Side-chain changes in a minibinder against an STI1 domain

One phenylalanine of the target, an STI1 domain-containing protein from unclassified Candidatus Omnitrophota, met every helix of the 85-residue starting minibinder. Around it lay a helical surface rich in methionine and bordered by lysines. All structures and binding changes described here were computed, and none was measured at the bench.

Target sequence: MFGPMKDVMSQFQMVQRLMHNENFKAFIAHPKVQALFHDPEFKEVAKTKDFSKIMAHPKFANLTRDPEVASLMAKINPQDLMGK

Starting binder: DAALSPEGLSEADVREWREAAEEMLLDPVGGRNFRRMMAMFERRMRNGESPNSPRFRKDFASFLGAFGISLLIVHHARKAAEAAA

Here is the predicted structure of the unmutated complex.
């Protein structure tokens, strides 16, 4: 059950939980994710702050199809981030 | 304080993540786009989709990945630009 998105503090708490989530940390540390993190072309797309566009970008989409990366992403439990 | 390490994320990196997240959530563009995405996932749940379903988990993780990578990239670019000034 998602709570209301009116409370900015709740949004910060969810992101804080994300940053401490072991599977998310492993995702960010993965070599293929690190390569994308340092990719000059992808960095320009990320600066648009348009998450739908980033999600649809071919380099990001290909990253999410990697078996190791997909396994880490699948282990991120949305309810752990929402604080119940 | 230390910048993000080339080997991965340190304890100083975790502190910078909190700062970067606050910057993104308060940013007029980034904050609006984050709320739009969260509203979409809330609507899916309100319409009966389980947050534990494989489709929901996949879509939500994809969004969180995009969000997390972008906030770190934007934060680092801002810090680099400030240091060069």
């Amino acid at each position: 059950m998602f709570g209301p998105m009116k409370d900015v503090m709740s949004q910060f708490q969810m992101v804080q939980r994300l940053m401490h989530n072991e599977n998310f940390k492993a995702f960010i540390a993965h070599p293929k994710v690190q390569a994308l993190f340092h990719d000059p072309e992808f960095k320009e797309v990320a600066k648009t702050k348009d998450f739908s566009k980033i999600m649809a970008h071919p380099k990001f989409a290909n990253l999410t199809r990697d078996p190791e990366v997909a396994s880490l992403m699948a282990k991120i439990n949305p309810q752990d981030l929402m604080g119940k | 304080d230390a910048a993000l390490s080339p080997e991965g994320l340190s304890e100083a990196d975790v502190r910078e993540w909190r700062e970067a997240a606050e910057e993104m959530l308060l940013d007029p563009v980034g904050g609006r786009n984050f709320r739009r995405m969260m509203a979409m996932f809330e609507r899916r749940m309100r319409n009966g989709e389980s947050p534990n379903s494989p489709r929901f988990r996949k879509d939500f993780a994809s969004f969180l990945g995009a969000f997390g990578i972008s906030l770190l990239i934007v934060h680092h670019a801002r810090k680099a630009a400030e240091a060069a000034a």

The distinctive residue was the target's Phe51. Each mutant of the binder was compared with the parent, meaning the best design up to that point.

The first mutant, R57K, altered a helix 3 arginine that hydrogen-bonded to the backbone of target Ala74 and lay against Asn77 and Pro78. Predicted binding was essentially unchanged, and the parent stayed. Lysine kept the hydrogen bond and the Pro78 contact, so either long, positive side chain seemed to serve.

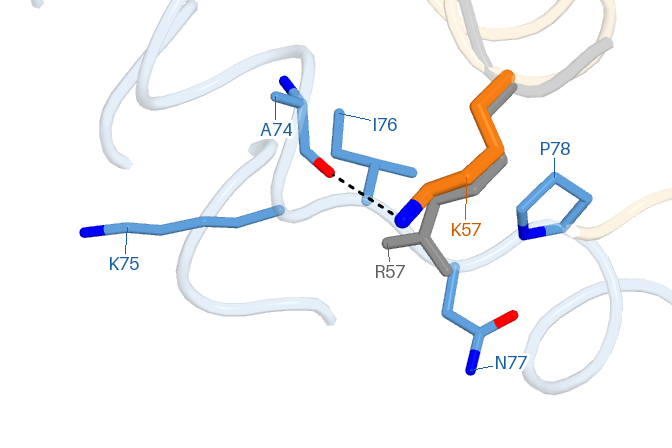
R57K near target Ala74, Asn77 and Pro78, with the old side chain in gray, the new one in orange and target residues in blue. Here and below, any dashes link polar atoms that lie close in one sampled model; the text counts only contacts that most of the models share.

M38D replaced a helix 2 methionine that rested on target Phe2, Met5 and Met14. The modelled interaction got weaker, and the change was dropped. Aspartate still touched Phe2 and Met5 but lost Met14. A short, charged group probably paid a price for shedding water among these oily neighbors.

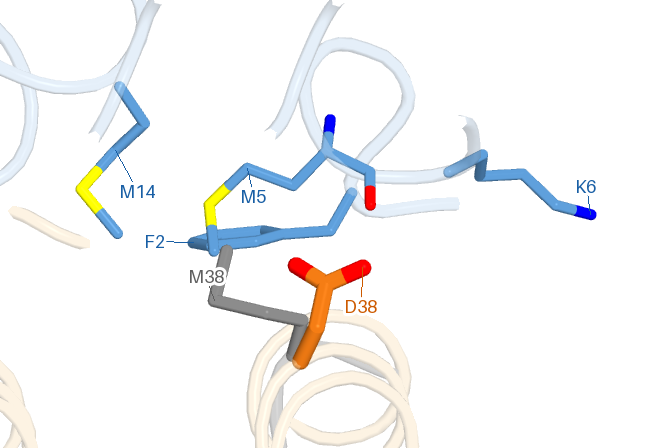
M38D with target Phe2, Met5 and Met14.

In helix 3, F67Q removed a ring that nestled against target Val15, Leu18 and Phe51. This produced a large predicted loss. Glutamine retained only Phe51, suggesting that a polar amide could not stand in for a broad nonpolar surface bridging separate target helices.

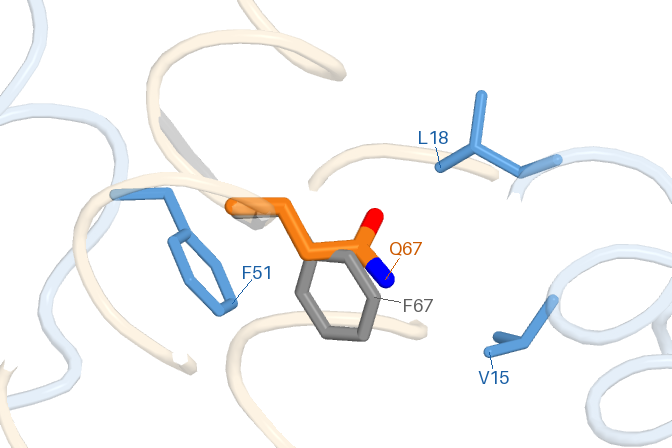
F67Q with target Val15, Leu18 and Phe51.

N52L changed a loop asparagine that hydrogen-bonded to target Gln79. Expected binding stayed level, as did the choice of parent. Leucine cannot form that side-chain bond and only grazed Gln79, so the bond apparently contributed little.

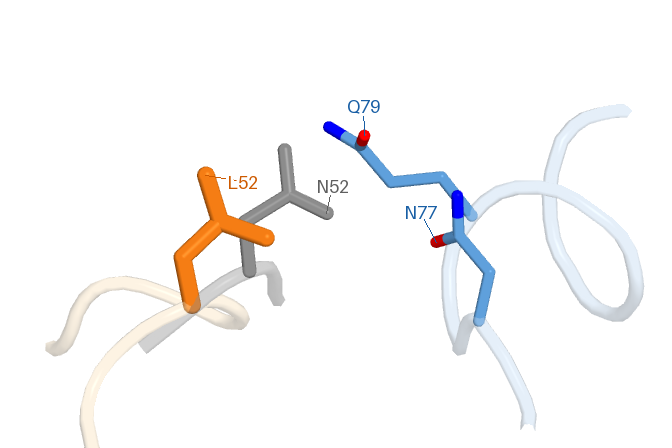
N52L beside target Asn77 and Gln79.

The next mutant combined F34L, F41I, F60I and L64M. On the target, the binder's Phe34 had touched Gln11 and Met14, Phe41 had touched Phe2, Phe60 had touched Phe2 and Pro78, and Leu64 had met Leu18. The combination was expected to be a much weaker binder. Leu34 shifted to target Val15, Ile41 and Ile60 both lost Phe2, and Met64 extended to Ile76 and Leu81. Removing several rings together may have loosened the packing, though no single change could be blamed.

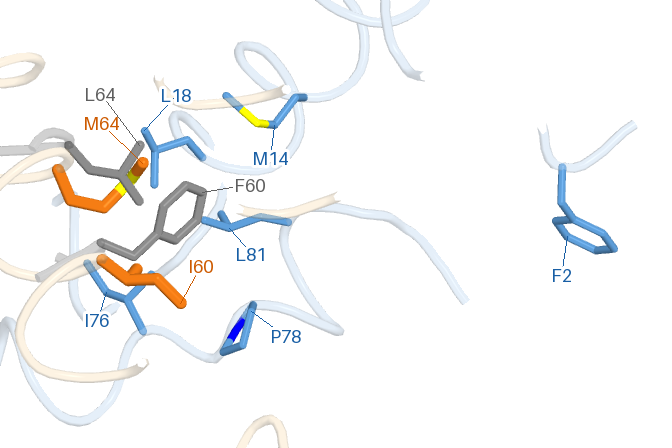
L64M and F60I with target Phe2, Leu18, Ile76, Pro78 and Leu81.

H76R altered a histidine late in helix 3 that leaned on target Phe37. It was predicted to boost binding and became the parent. Yet arginine made no steady target contact in this model. Elsewhere, binder Leu4 gained target Ile28 and binder Ile69 gained Phe37, while other contacts disappeared, leaving no clear explanation.

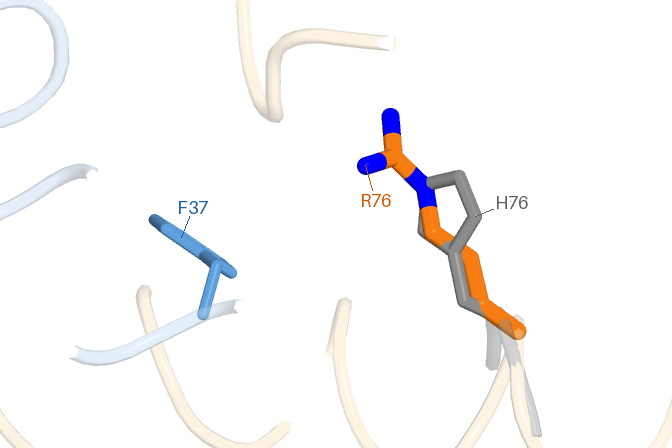
H76R beside target Phe37.

W17L, R18M, A21L and A77E came together. In helix 1, Trp17 had covered target Val15, Met19 and Phe24, while Arg18 skimmed Gln16 and Ala21 skimmed Phe12 and Val15; in helix 3, Ala77 hardly reached target Lys47. The result was a predicted loss, so the parent remained. Leu17 kept only Met19, Met18 met Gln16 and Met19, Leu21 pressed on Phe12 and Val15, and Glu77 formed a salt bridge with Lys43. The new contacts evidently did not offset some cost, perhaps a poorer fit of helix 1.

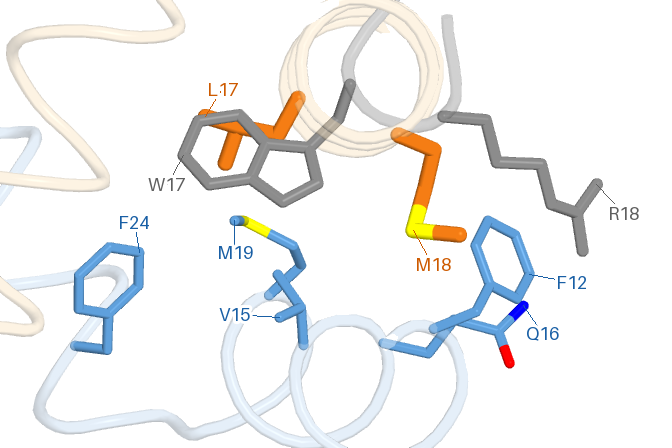
R18M and W17L with target Val15, Gln16, Met19 and Phe24.

E7Y replaced a glutamate in the binder's opening loop that had no lasting target contact. The modelled interaction held steady, and the change was set aside. Tyrosine lay on target Ala26 and Ala29, but binder Leu4 lost target Ile28, so one contact may simply have been traded for another.

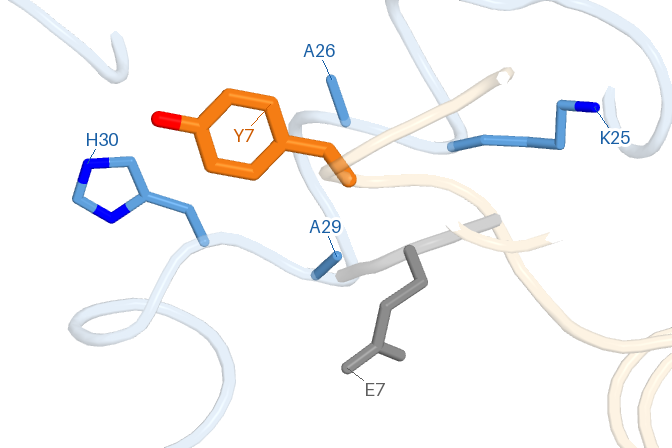
E7Y near target Ala26 and Ala29, with the old binder laid onto the new pose.

G30S added a side chain in helix 2, where glycine had brushed target Lys49 and Phe51. It was predicted to diminish binding and was discarded. Serine touched Lys49, while the binder's Met24 lost that same lysine. Even a small side chain may have crowded this spot.

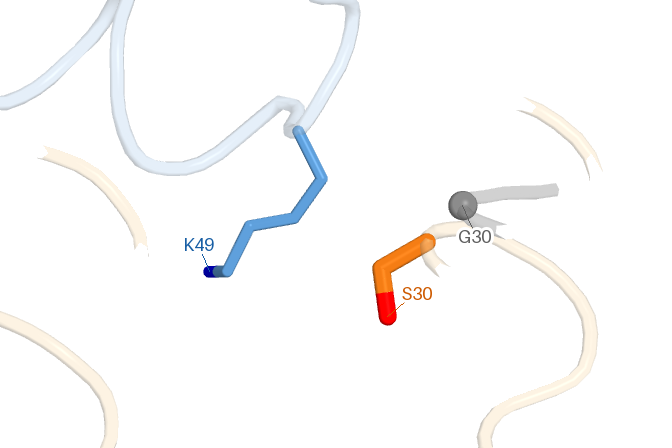
G30S beside target Lys49.

N52D returned to the loop asparagine, which now only grazed target Asn77 and Gln79. No real predicted change followed, and the parent was kept. Aspartate sat just as loosely, consistent with a peripheral position indifferent to the added charge.

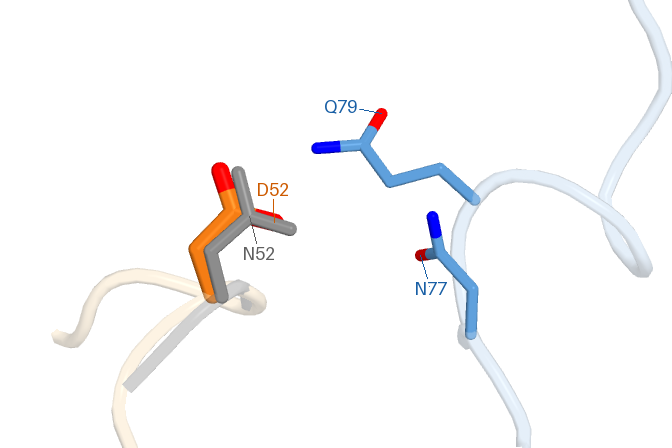
N52D near target Asn77 and Gln79.

Another mutant carried W17F, E22N, N33H and L64I. Binder Trp17 had contacted target Val15, Met19 and Phe24, Glu22 had touched Phe12, and Leu64 had touched Leu18; Asn33 had rested on Phe51 and hydrogen-bonded to the Lys49 backbone. Expected binding matched that of the parent, which stayed. Phe17 exchanged Val15 for Leu18, Asn22 kept Phe12, and Ile64 added Met14, Phe24 and Leu81. His33 lay along target Lys49 to Phe51 without the hydrogen bond, so gains and losses may have cancelled.

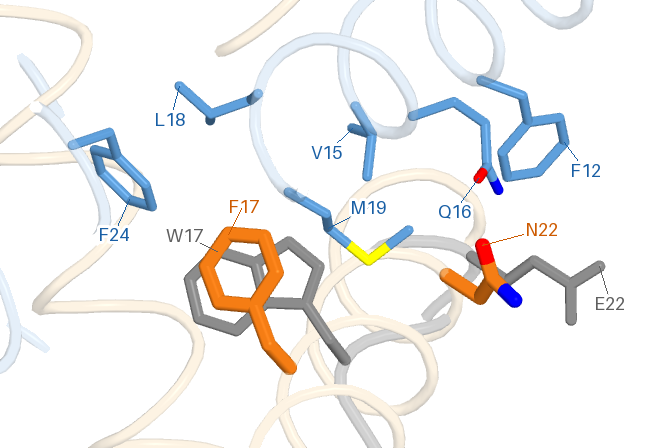
W17F and E22N with target Phe12, Val15, Leu18, Met19 and Phe24.

D1R, L9W, V29Q and D59L altered the margins. Binder Leu9 and Val29 had touched target Lys25 and Lys49, respectively, while Asp1 barely met His38 and Asp59 barely met Met55. This too was neutral in the prediction and was not kept. Trp9 and Gln29 hydrogen-bonded to the backbones of target Lys25 and Thr48, Leu59 settled on Met55, and Arg1 found no steady partner. Bonds at the rim probably gained little over bonds to water.

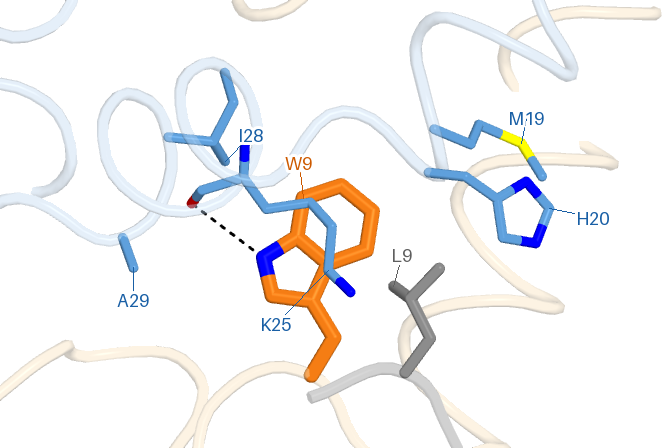
L9W with target Lys25, Ile28 and Ala29.

A3H, L25W, L64W and S70R all enlarged side chains. Binder Ala3 had touched target Phe37, Leu25 had touched Gln11 and Phe12, Leu64 had met Leu18, and Ser70 had met Ala46. The modelled interaction became far weaker. His3 lost its contact, although Trp25 hydrogen-bonded to Gln11, Trp64 added Met14 and Leu81, and Arg70 reached Thr48, Phe51 and Ile54. Bulk in closely packed places may have strained the fit, but the changes were not separated.

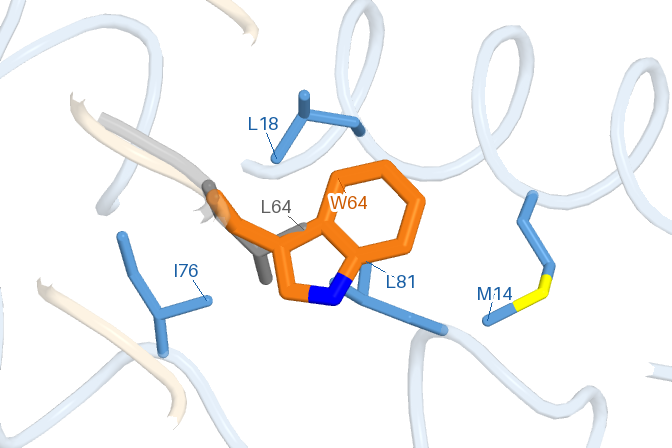
L64W with target Met14, Leu18, Ile76 and Leu81.

The following mutant joined E7Y, W17L, R35S and A77E. Binder Glu7 had lacked a steady partner, Trp17 had covered target Val15, Met19 and Phe24, Arg35 had leaned on Gln11, and Ala77 had skimmed Lys47. It gave a predicted gain, and all its changes passed into the new parent. Tyr7 lay across target Ala29, His30 and Pro31 and hydrogen-bonded to Glu68. Leu17 held Met19 and Phe24, Ser35 hydrogen-bonded to Gln11, and Glu77 formed salt bridges with Lys43 and Lys47. E7Y alone had been neutral, and W17L and A77E had appeared in a predicted loss, so the benefit may have depended on the combination or on R35S, which was never tested alone.

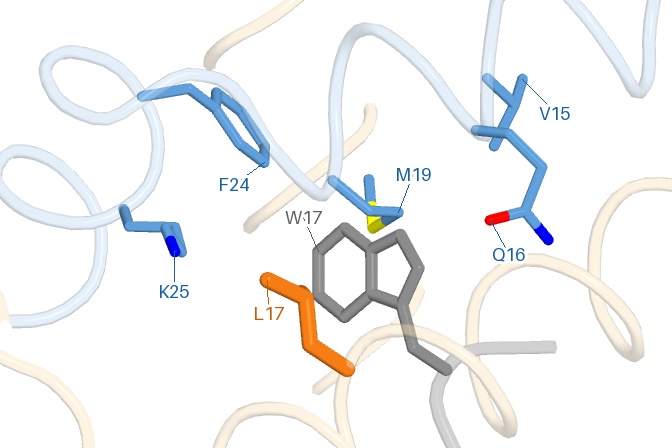
W17L with target Val15, Met19 and Phe24.

F34L by itself shrank a helix 2 ring that now touched target Gln11, Met14 and Val15. Predicted binding hardly moved, and the parent stood. Leucine kept only Gln11, suggesting that this ring was dispensable, at least in this background.

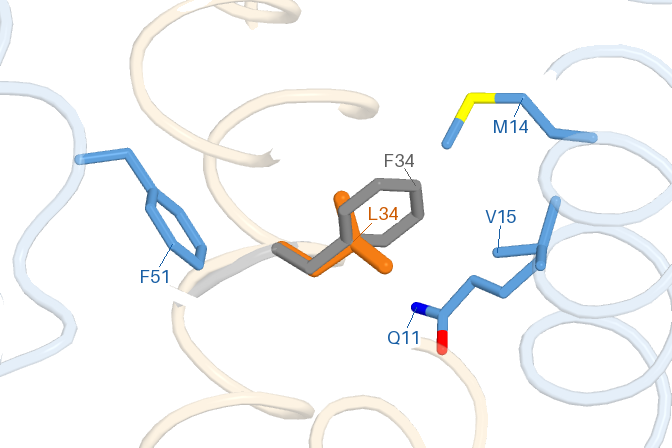
F34L with target Gln11, Met14 and Val15.

L17Q, M45V, I69W and R76K were made together. Binder Leu17 had touched target Met19 and Phe24, Met45 had touched Met82, and Arg76 by now rested on Phe37; Ile69 had sat among Phe27, Val33, Phe37, Phe42 and Phe60. Binding was predicted to diminish sharply. Gln17 only brushed Met19, Val45 switched to Phe2, and Lys76 kept Phe37. Trp69 gained Leu36 but lost Phe27 and Phe60. An oversized ring in that pocket and a polar group at binder position 17 were both plausible causes.

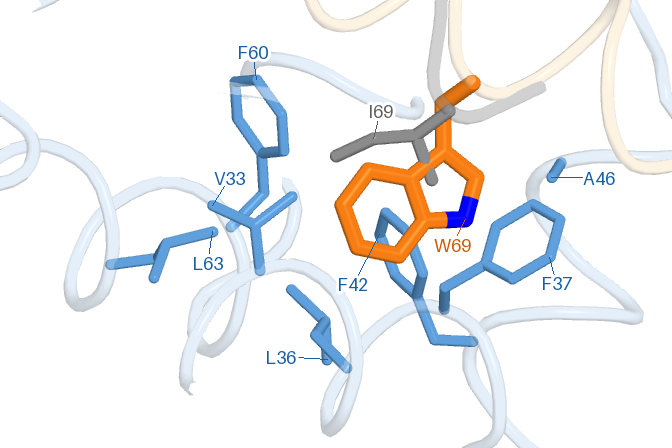
I69W among target Val33, Leu36, Phe37, Phe42 and Phe60.

E22Y changed a helix 1 glutamate lying on target Phe12. The mutant was expected to bind about as well as the parent and was not adopted. Tyrosine added target Val15, while binder Ser70 lost its hydrogen bond to the target's Ala46 backbone, possibly offsetting the extra packing.

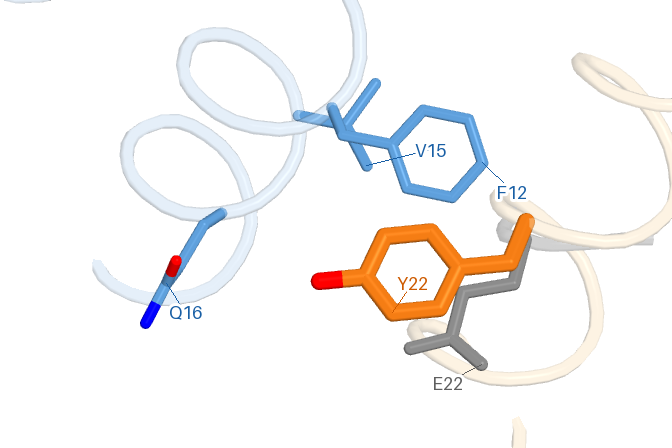
E22Y with target Phe12 and Val15.

The best design therefore carried E7Y, W17L, R35S, H76R and A77E. It was expected to be a much stronger binder than the starting design, and its interface was modelled with confidence.

Final binder: DAALSPYGLSEADVRELREAAEEMLLDPVGGRNFSRMMAMFERRMRNGESPNSPRFRKDFASFLGAFGISLLIVHRERKAAEAAA

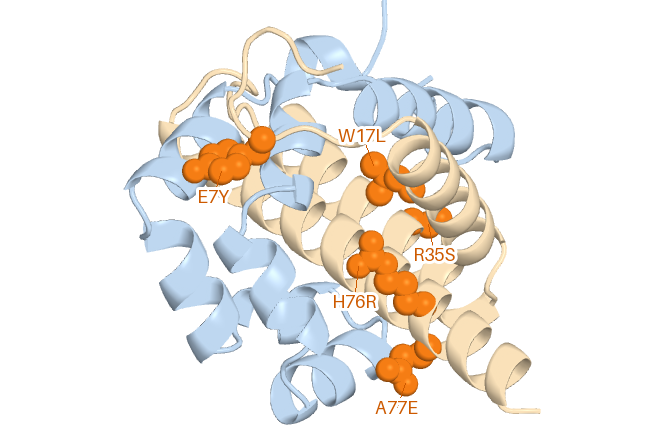
The final complex, with the target in pale blue, the binder in pale orange and side chains that differ from the start as orange spheres.

For this target, the predictions favored a closely fitted nonpolar core. The clearest cases were an aromatic ring at binder position 67, against target Val15, Leu18 and Phe51, a nonpolar methionine at 38 beside target Met14, and glycine at 30 near target Lys49. Less certainly, they favored compact hydrophobic side chains at binder positions 25, 64 and 69, the last filling the target's phenylalanine-lined pocket, and a nonpolar residue at 17.

Around that core, they favored binder Arg76 and, as a set, Tyr7, Leu17, Ser35 and Glu77, with the glutamate facing target Lys43 and Lys47. Binder positions 22, 34, 52 and 57 tolerated the substitutions tried singly. The predictions argued against polar or charged groups in the oily core, against removing several rings at once, and against adding bulk to tight sites merely to gain contacts.